Side-chain preferences of an antibody Fv against the urokinase receptor

A tyrosine, set on a strand between a nearby methionine and an arginine, was the most distinctive residue of the site examined here. It belonged to a UPAR/Ly6 domain of the urokinase plasminogen activator surface receptor from Chlorocebus aethiops.

The target sequence was: LRCMQCKSNGDCRVEECALGQDLCRTTIVRMWEEGEELELVEKSCTHSEKTNRTMSYRTGLKITSLTEVVCGLDLCNQGNSGRAVTFSRSRY

The starting antibody Fv was: VH: QVQLVQSGAEVKKPGASVKVSCKAFGYTFTDSEIHWVRQAPGQGLEWVGWIDTGDGDTNYAQKFQGRVTMTRDTSISTAYMELSRLRSDDTAVYYCARHGRSSVIFRIWGQGTMVTVSS VL: DIQMTQSPSSVSASVGDRVTIACRASESVFYLLNWYQQRPGKAPQLLIYAASKLQSGVPSRFSGSGSGTDFTLTINSLQPEDFATYYCQQDLSLPYTFGGGTKLEIK

Computed backbone of the complex, before any changes:
């Protein structure tokens, strides 16, 4: 299986998955704090037991949301979905 | 000065409960979270849970769910952690640590409270 | 839960040496990785947050690097007061988890 491997800085390459890694992932973390918004995106091969997940939690004024999507076809995590995004500076 | 002061050491028998206090000084108590972290003798650090001292909301590590209760009394700027149905492997130093509403990190720690669970 | 693995579990070094400590996460924590110093009998103290940012008052001989799953704490020119145990901690997701610690012994 081949997957895109992308670091949060936008650097990407094609990854040949290791034994036991039968899925591709895209993981997006969004954080909101004091009117600032941060989005971090990573892609890679991942373990065959991984499933789609979404979680969020709050610590004070910080809200963190994690979304992870997995897929099982060659290079299926390719594309703009889940790419690193230029940050918004403010919401108000 | 900003600091957290914890209650004194406790010795308990298996099956009992313990309640540790953490009193805050030098800052607005309701503007932060108090996290509880424990350390068994000679061992590493383990996160127990947190409480939002403003609204009383809590989150506990799954390992402690059903045995731990975190509360606070805003009138005396004090957070509490109560652990029930104690076992010998609950023997540890229990720390409280401050995590500000706009800060992600544990900058201020209490001195620790030794809880010993023995027959 | 995200498991954090530190290596080595202990290291002995001389004053003036350069020491590196590794921390590995079981899944990516991006740069949401903190380092703590704990001296014997004391509470942990924050050294580094966001993988590489020094906490106020921390000497510049301490540095952190890495992102994703692999992180390093480096102490340049080791001093006697650096005798302690060092912990990494991820703060991406609950439960927050710590590495097993690295005990630094000074010869």

All structures and binding outcomes were computed, and none was measured. Each candidate was made from the best design so far, the incumbent, and compared with it. Numbering ran sequentially along each chain and followed no antibody scheme. Binder residues are marked heavy or light, and all others belong to the target.

The first candidate combined heavy E33N in CDR-H1 with light S93L in CDR-L3. The starting Fv could not be placed reliably, so the old residues had no assignable contacts. The result was a large predicted gain, and the candidate became the incumbent. Heavy Asn33 hydrogen-bonded to the backbone of Gly60, while light Leu93 lay against Met55 and Leu66. A neutral amide plausibly suited exposed backbone, and leucine a hydrophobic patch, but neither change could be credited alone.

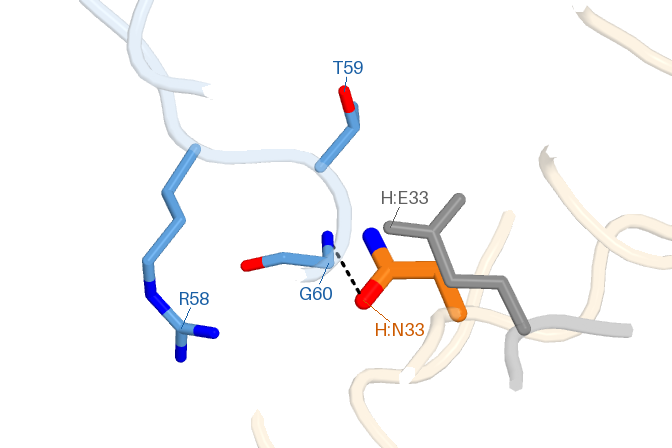
Heavy E33N is shown with target Arg58, Thr59 and Gly60, with the old side chain gray, the new one orange and target residues blue. Only one of the repeated predictions is pictured each time, with dashes for its possible hydrogen bonds; the text counts only contacts that most of the models share.

Heavy H99N replaced a CDR-H3 histidine that rested on Thr59. Predicted binding was about the same, and the incumbent stayed. The asparagine only grazed Thr59, and light Leu32 lost contact with Met31, apparently at little cost in this background.

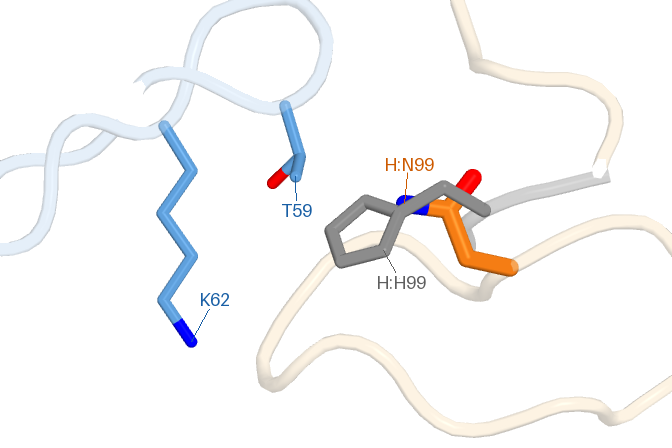
Heavy H99N is shown with target Thr59 and Lys62.

In CDR-L1, light E27Q altered a glutamate that formed a salt bridge with Arg53. A predicted loss followed. Glutamine kept a hydrogen bond to Arg53, but light Phe30 left Thr27 and Val41, although contacts appeared elsewhere with Glu34 and Thr59. Because the two side chains are similar in size, the missing charge was the likely cause.

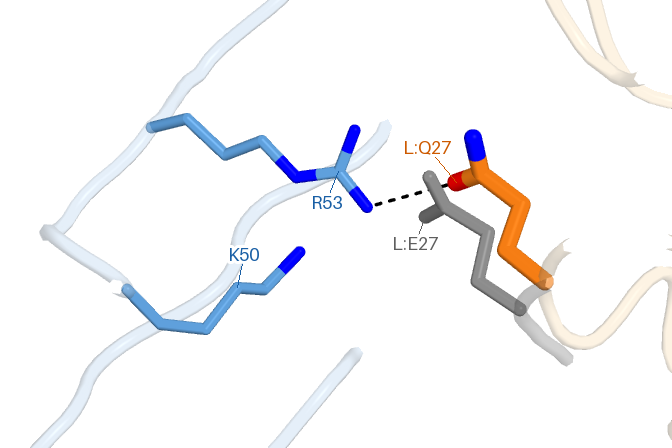
Light E27Q is shown with target Lys50 and Arg53.

The next candidate paired heavy D52Q with heavy S102K. The CDR-H2 aspartate had formed a salt bridge with Arg58, and the CDR-H3 serine had hydrogen-bonded through its backbone to target Glu33. The outcome was a probable predicted loss. The lysine kept that bond, lay along Glu33 and Glu34, and bonded to the latter's backbone. The glutamine merely leaned on Arg58, and heavy Asp55 also lost its bridge to that arginine. Weaker charge pairing may have been responsible, though it was not isolated.

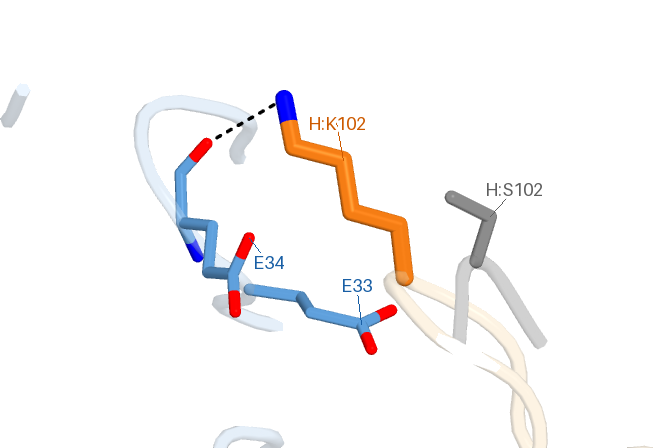
Heavy S102K is shown with target Glu33 and Glu34.

Heavy V104S changed a CDR-H3 valine that had no persistent target contact. It gave a slight predicted gain and was carried forward. The serine brushed Thr59 and Lys62, and the backbone of light Asp91 gained a hydrogen bond to Tyr57. A small hydroxyl group may have fitted these polar surroundings better than a branched hydrocarbon.

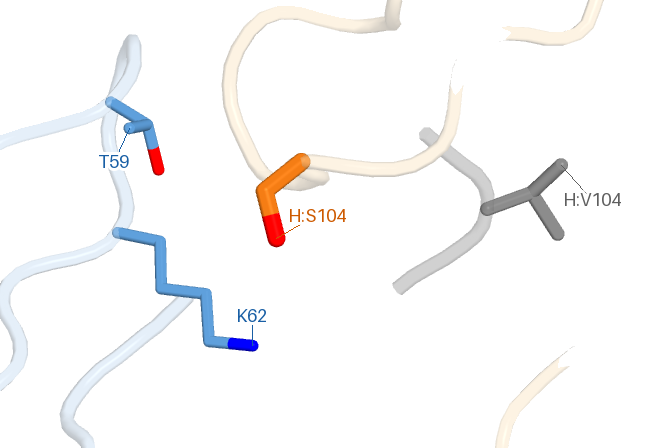
Heavy V104S is shown with target Thr59 and Lys62, with the old binder laid onto the new pose.

In the same loop, heavy S102Y replaced the serine, which now sat against target Glu33 and Glu34. A slight predicted gain made this the incumbent. Tyrosine hydrogen-bonded to Glu34 and packed against both it and Leu61, suggesting a modest benefit from reaching the leucine.

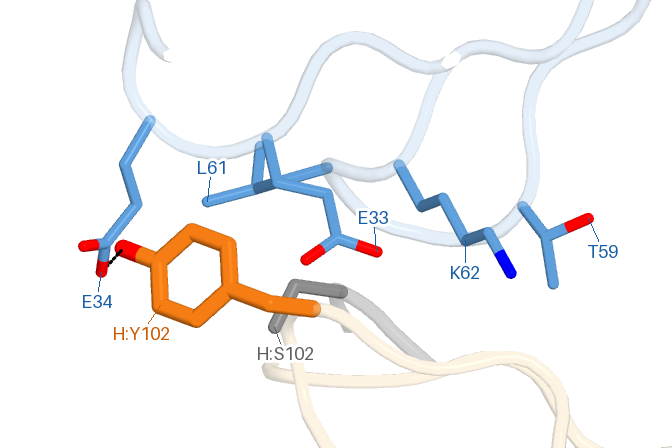
Heavy S102Y is shown with target Glu33, Glu34, Thr59, Leu61 and Lys62.

Heavy Y102N was then combined with light F30R. The tyrosine had engaged Glu34 and Leu61, while the CDR-L1 phenylalanine had covered Thr27, Val29, Leu40, Val41 and Glu42. The predicted loss was large, and the Fv could no longer be placed reliably. Putting a charge on a largely hydrophobic strand surface seemed the likelier cause, but the changes were not tested separately.

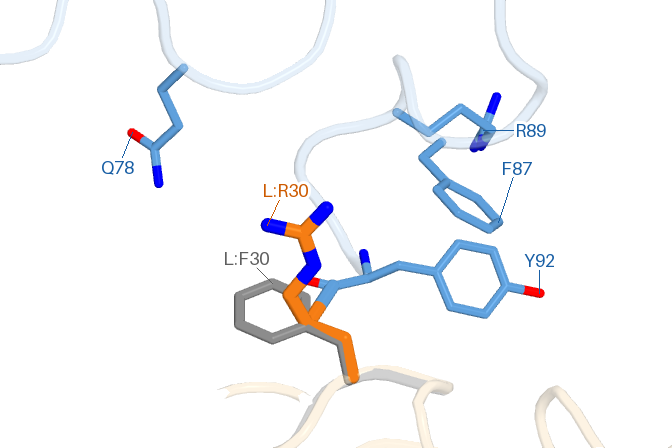
Light F30R is shown with target Gln78, Phe87, Arg89 and Tyr92, with the old binder laid onto the new pose.

Light L94M exchanged a CDR-L3 leucine that lay against Tyr57, and it produced a predicted loss. Methionine still met Tyr57, but the backbone hydrogen bonds from heavy Arg101 to Leu61 and from light Asp91 to Tyr57 disappeared. The shape of leucine may have held the surrounding loops in better register.

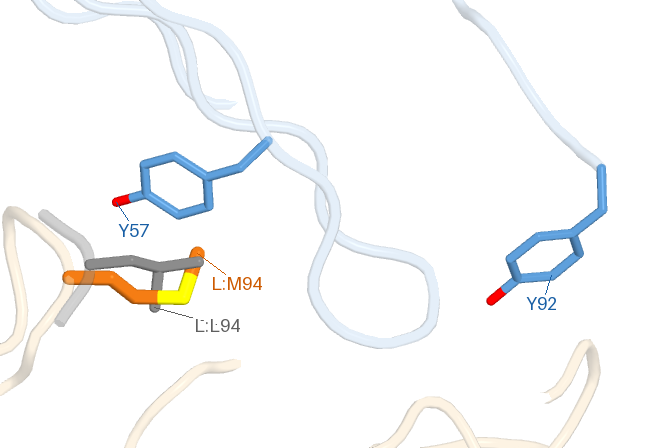
Light L94M is shown with target Tyr57 and Tyr92.

Heavy N33T altered the asparagine that touched Thr59 and bonded to the Gly60 backbone. The prediction scarcely moved, and asparagine was retained. Threonine preserved the Gly60 bond while contacts elsewhere came and went, so either small polar residue appeared adequate.

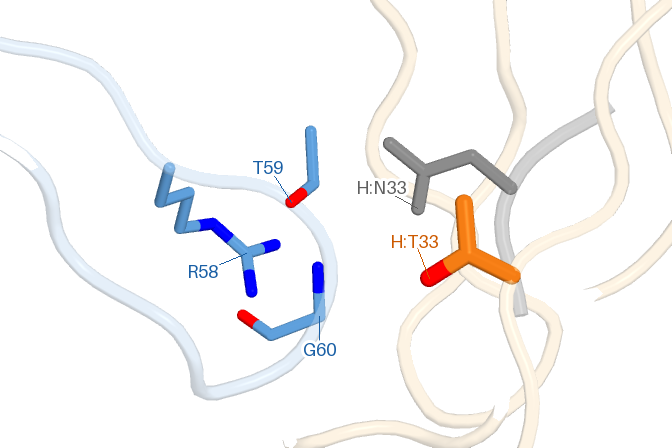
Heavy N33T is shown with target Arg58, Thr59 and Gly60.

With heavy Y102K, lysine replaced the ring that bonded to Glu34 and contacted Leu61. The change was predicted to be neutral and was not adopted. Lysine packed against both residues without the hydrogen bond, implying that neither that bond nor the ring was essential.

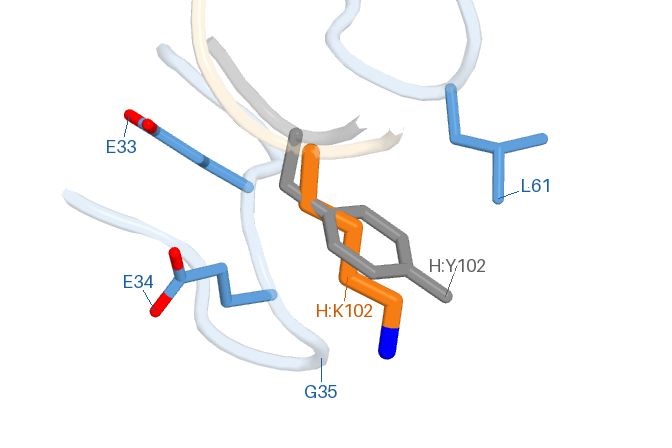
Heavy Y102K is shown with target Glu33, Glu34, Gly35 and Leu61.

Another candidate joined heavy H99S to light Y96M. The histidine had rested on Thr59, and the CDR-L3 tyrosine had only skimmed Tyr57 and Thr59. Together the changes brought a predicted loss. The serine made no lasting contact, the methionine just reached Leu61, and the Fv shifted. Heavy Trp50 gained contact with Gly60 and Leu61, but heavy Asp52 and heavy Asp55 lost their salt bridges to Arg58, which probably contributed to the decline.

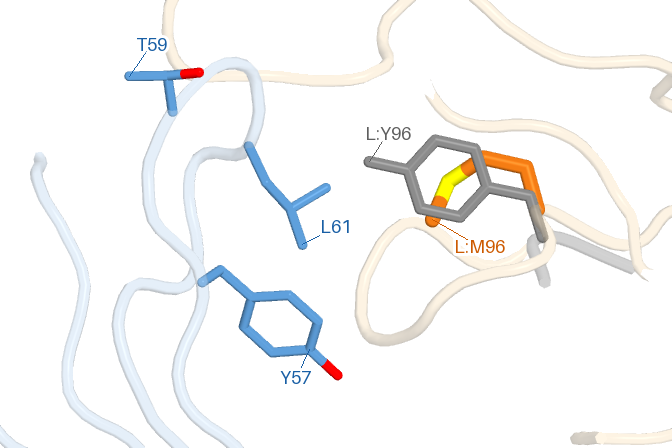
Light Y96M is shown with target Tyr57, Thr59 and Leu61.

The same residues beside Tyr57 and Thr59 were next changed by heavy H99S and light Y96F. Predicted binding was level with the incumbent, which remained in place. The serine again lacked a steady partner, while phenylalanine packed against Thr59. Since this candidate differed from the previous one only at light position 96, a ring appeared preferable to methionine there.

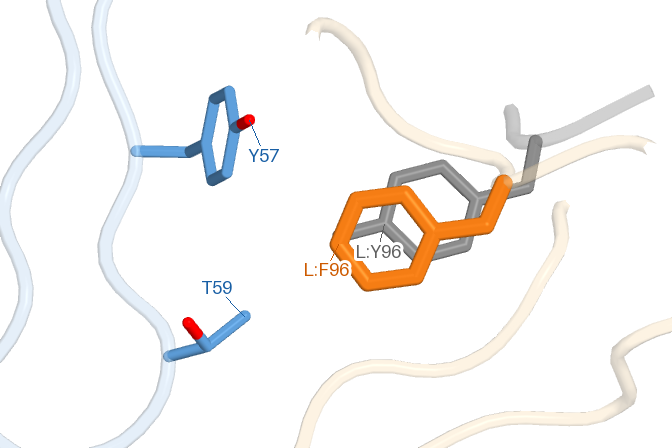
Light Y96F is shown with target Tyr57 and Thr59.

Heavy H99N was tried again, now alongside heavy Tyr102 and heavy Ser104, with the histidine still resting on Thr59. This time there was a predicted loss. Asparagine maintained the contact and light Tyr96 gained a hydrogen bond to Thr59, so the contacts did not explain the result. Tolerance of this change seemed to depend on the rest of CDR-H3.

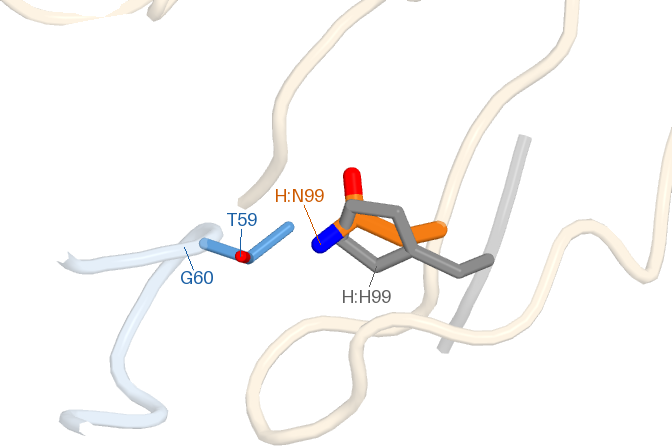
Heavy H99N is shown with target Thr59 and Gly60.

Light Y96F alone removed the hydroxyl from the ring that skimmed Tyr57 and Thr59. It yielded a predicted gain and entered the incumbent. Phenylalanine settled against Tyr57 and light Leu94 reached Met55, although heavy Asn33 lost its packing on Thr59 and heavy Ser104 a hydrogen bond to Lys62. Closer nonpolar packing was the likely benefit. By comparison, heavy H99S appeared to have cancelled this gain in the earlier pairing.

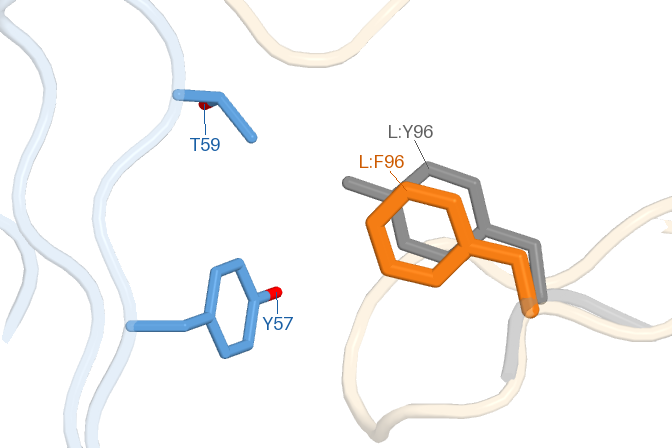
Light Y96F is shown with target Tyr57 and Thr59.

In CDR-H2, heavy W50R replaced a tryptophan spanning Tyr57 and Thr59. The candidate registered a predicted loss. Arginine made only glancing contact with Arg58, and heavy Asn33 lost its bonds to the Arg58 and Gly60 backbone, despite new light chain contacts with Phe87 and Tyr92. Removing a broad ring and placing a positive charge near Arg58 could both have contributed.

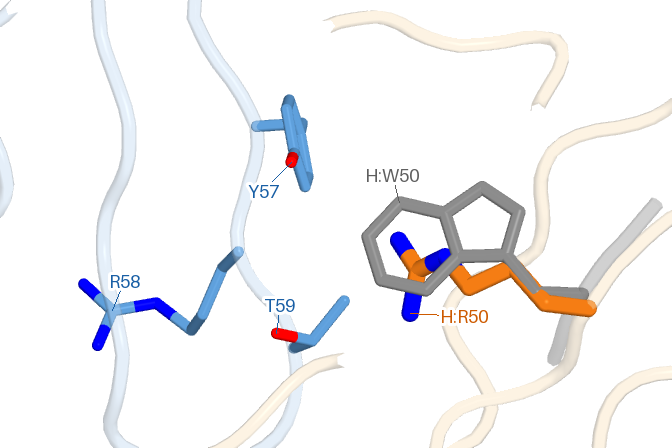
Heavy W50R is shown with target Tyr57, Arg58 and Thr59.

Light L94Y put a larger residue in place of the leucine touching Met55 and Tyr57. A predicted loss resulted. Tyrosine kept the Tyr57 contact and hydrogen-bonded to Thr59 and the Arg58 backbone, but it left Met55, and heavy Asn33 again lost its bonds to the target backbone. As with methionine, replacing this leucine seemed to unsettle interactions beyond its own position.

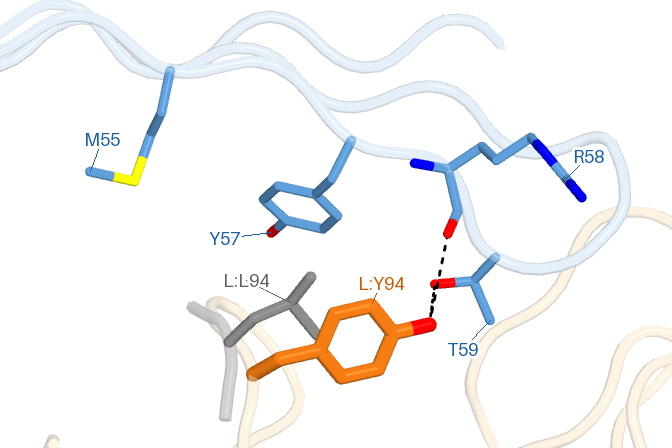
Light L94Y is shown with target Met55, Tyr57, Arg58 and Thr59.

Heavy Y102D introduced an acid where tyrosine lay against target Glu33, Glu34 and Leu61. Predicted binding was essentially unchanged, and tyrosine was kept. Aspartate contacted Glu34 and Leu61 despite sharing the glutamate's charge, suggesting that contact mattered more than charge here.

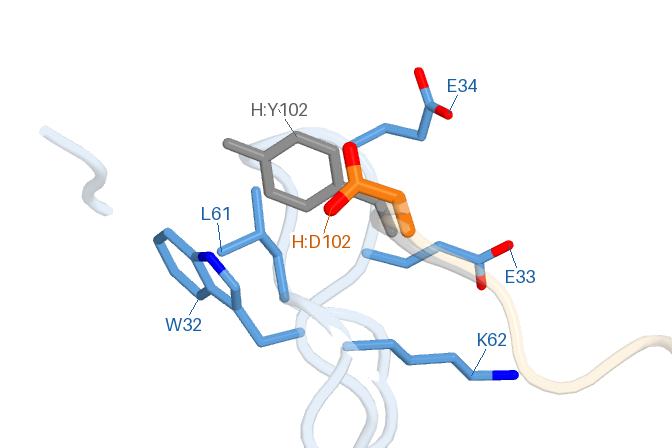
Heavy Y102D is shown with target Trp32, Glu33, Glu34, Leu61 and Lys62.

Light L92V and light L93Y changed adjacent CDR-L3 leucines. The first had touched Val29 and Leu66 and bonded through its backbone to Tyr57, while the second had covered Met55 and Leu66. The pair gave a predicted loss. Valine kept Val29 and the backbone bond but no longer reached Leu66, and tyrosine exchanged Met55 for Arg53. Poorer coverage of the hydrophobic patch was a plausible cause, though neither change was isolated.

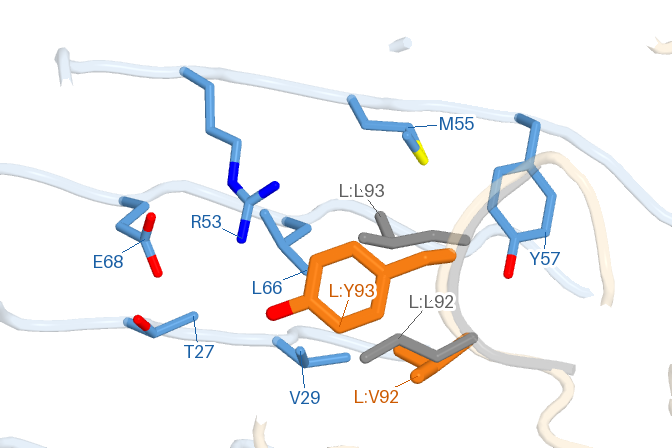
Light L92V and light L93Y are shown with target Thr27, Val29, Arg53, Met55, Tyr57, Leu66 and Glu68.

The best design overall carried heavy E33N, S102Y and V104S with light S93L and Y96F, and it showed a large predicted gain over the start.

Its sequence was: VH: QVQLVQSGAEVKKPGASVKVSCKAFGYTFTDSNIHWVRQAPGQGLEWVGWIDTGDGDTNYAQKFQGRVTMTRDTSISTAYMELSRLRSDDTAVYYCARHGRYSSIFRIWGQGTMVTVSS VL: DIQMTQSPSSVSASVGDRVTIACRASESVFYLLNWYQQRPGKAPQLLIYAASKLQSGVPSRFSGSGSGTDFTLTINSLQPEDFATYYCQQDLLLPFTFGGGTKLEIK

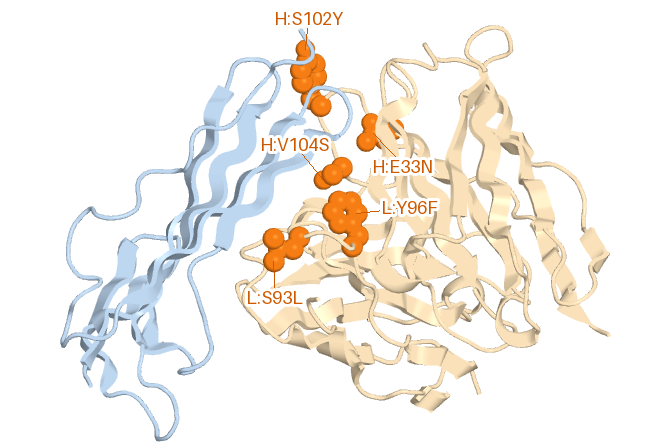
The whole final complex is shown with the target pale blue, the binder pale orange and the side chains that differ from the start as orange spheres.

Taken together, the predictions favored a binder that surrounded target Tyr57 and its hydrophobic neighbors with well-fitted nonpolar side chains. Heavy Trp50 and light Phe96 supplied rings against the tyrosine, leucines at light positions 92 to 94 covered Val29, Met55, Tyr57 and Leu66, and light Phe30 lay across the strands around Val29 and Leu40. They also favored acids opposite the basic residues, with light Glu27 facing Lys50 and Arg53 and, less certainly, heavy Asp52 and heavy Asp55 facing Arg58. Near Thr59 and Gly60, the preferred residues were asparagine or threonine at heavy position 33, histidine at heavy 99 and, slightly, serine at heavy 104. Heavy position 102 accepted tyrosine, lysine or aspartate alike.

The predictions argued against neutralizing light Glu27, putting arginine at heavy 50, shrinking heavy His99 in the final loop, or exchanging light Leu94 for methionine or tyrosine. Paired changes also cautioned against arginine at light 30, methionine at light 96, glutamine at heavy 52 and resizing light residues 92 and 93 together. Added hydrogen bonds alone were a poor guide to predicted binding.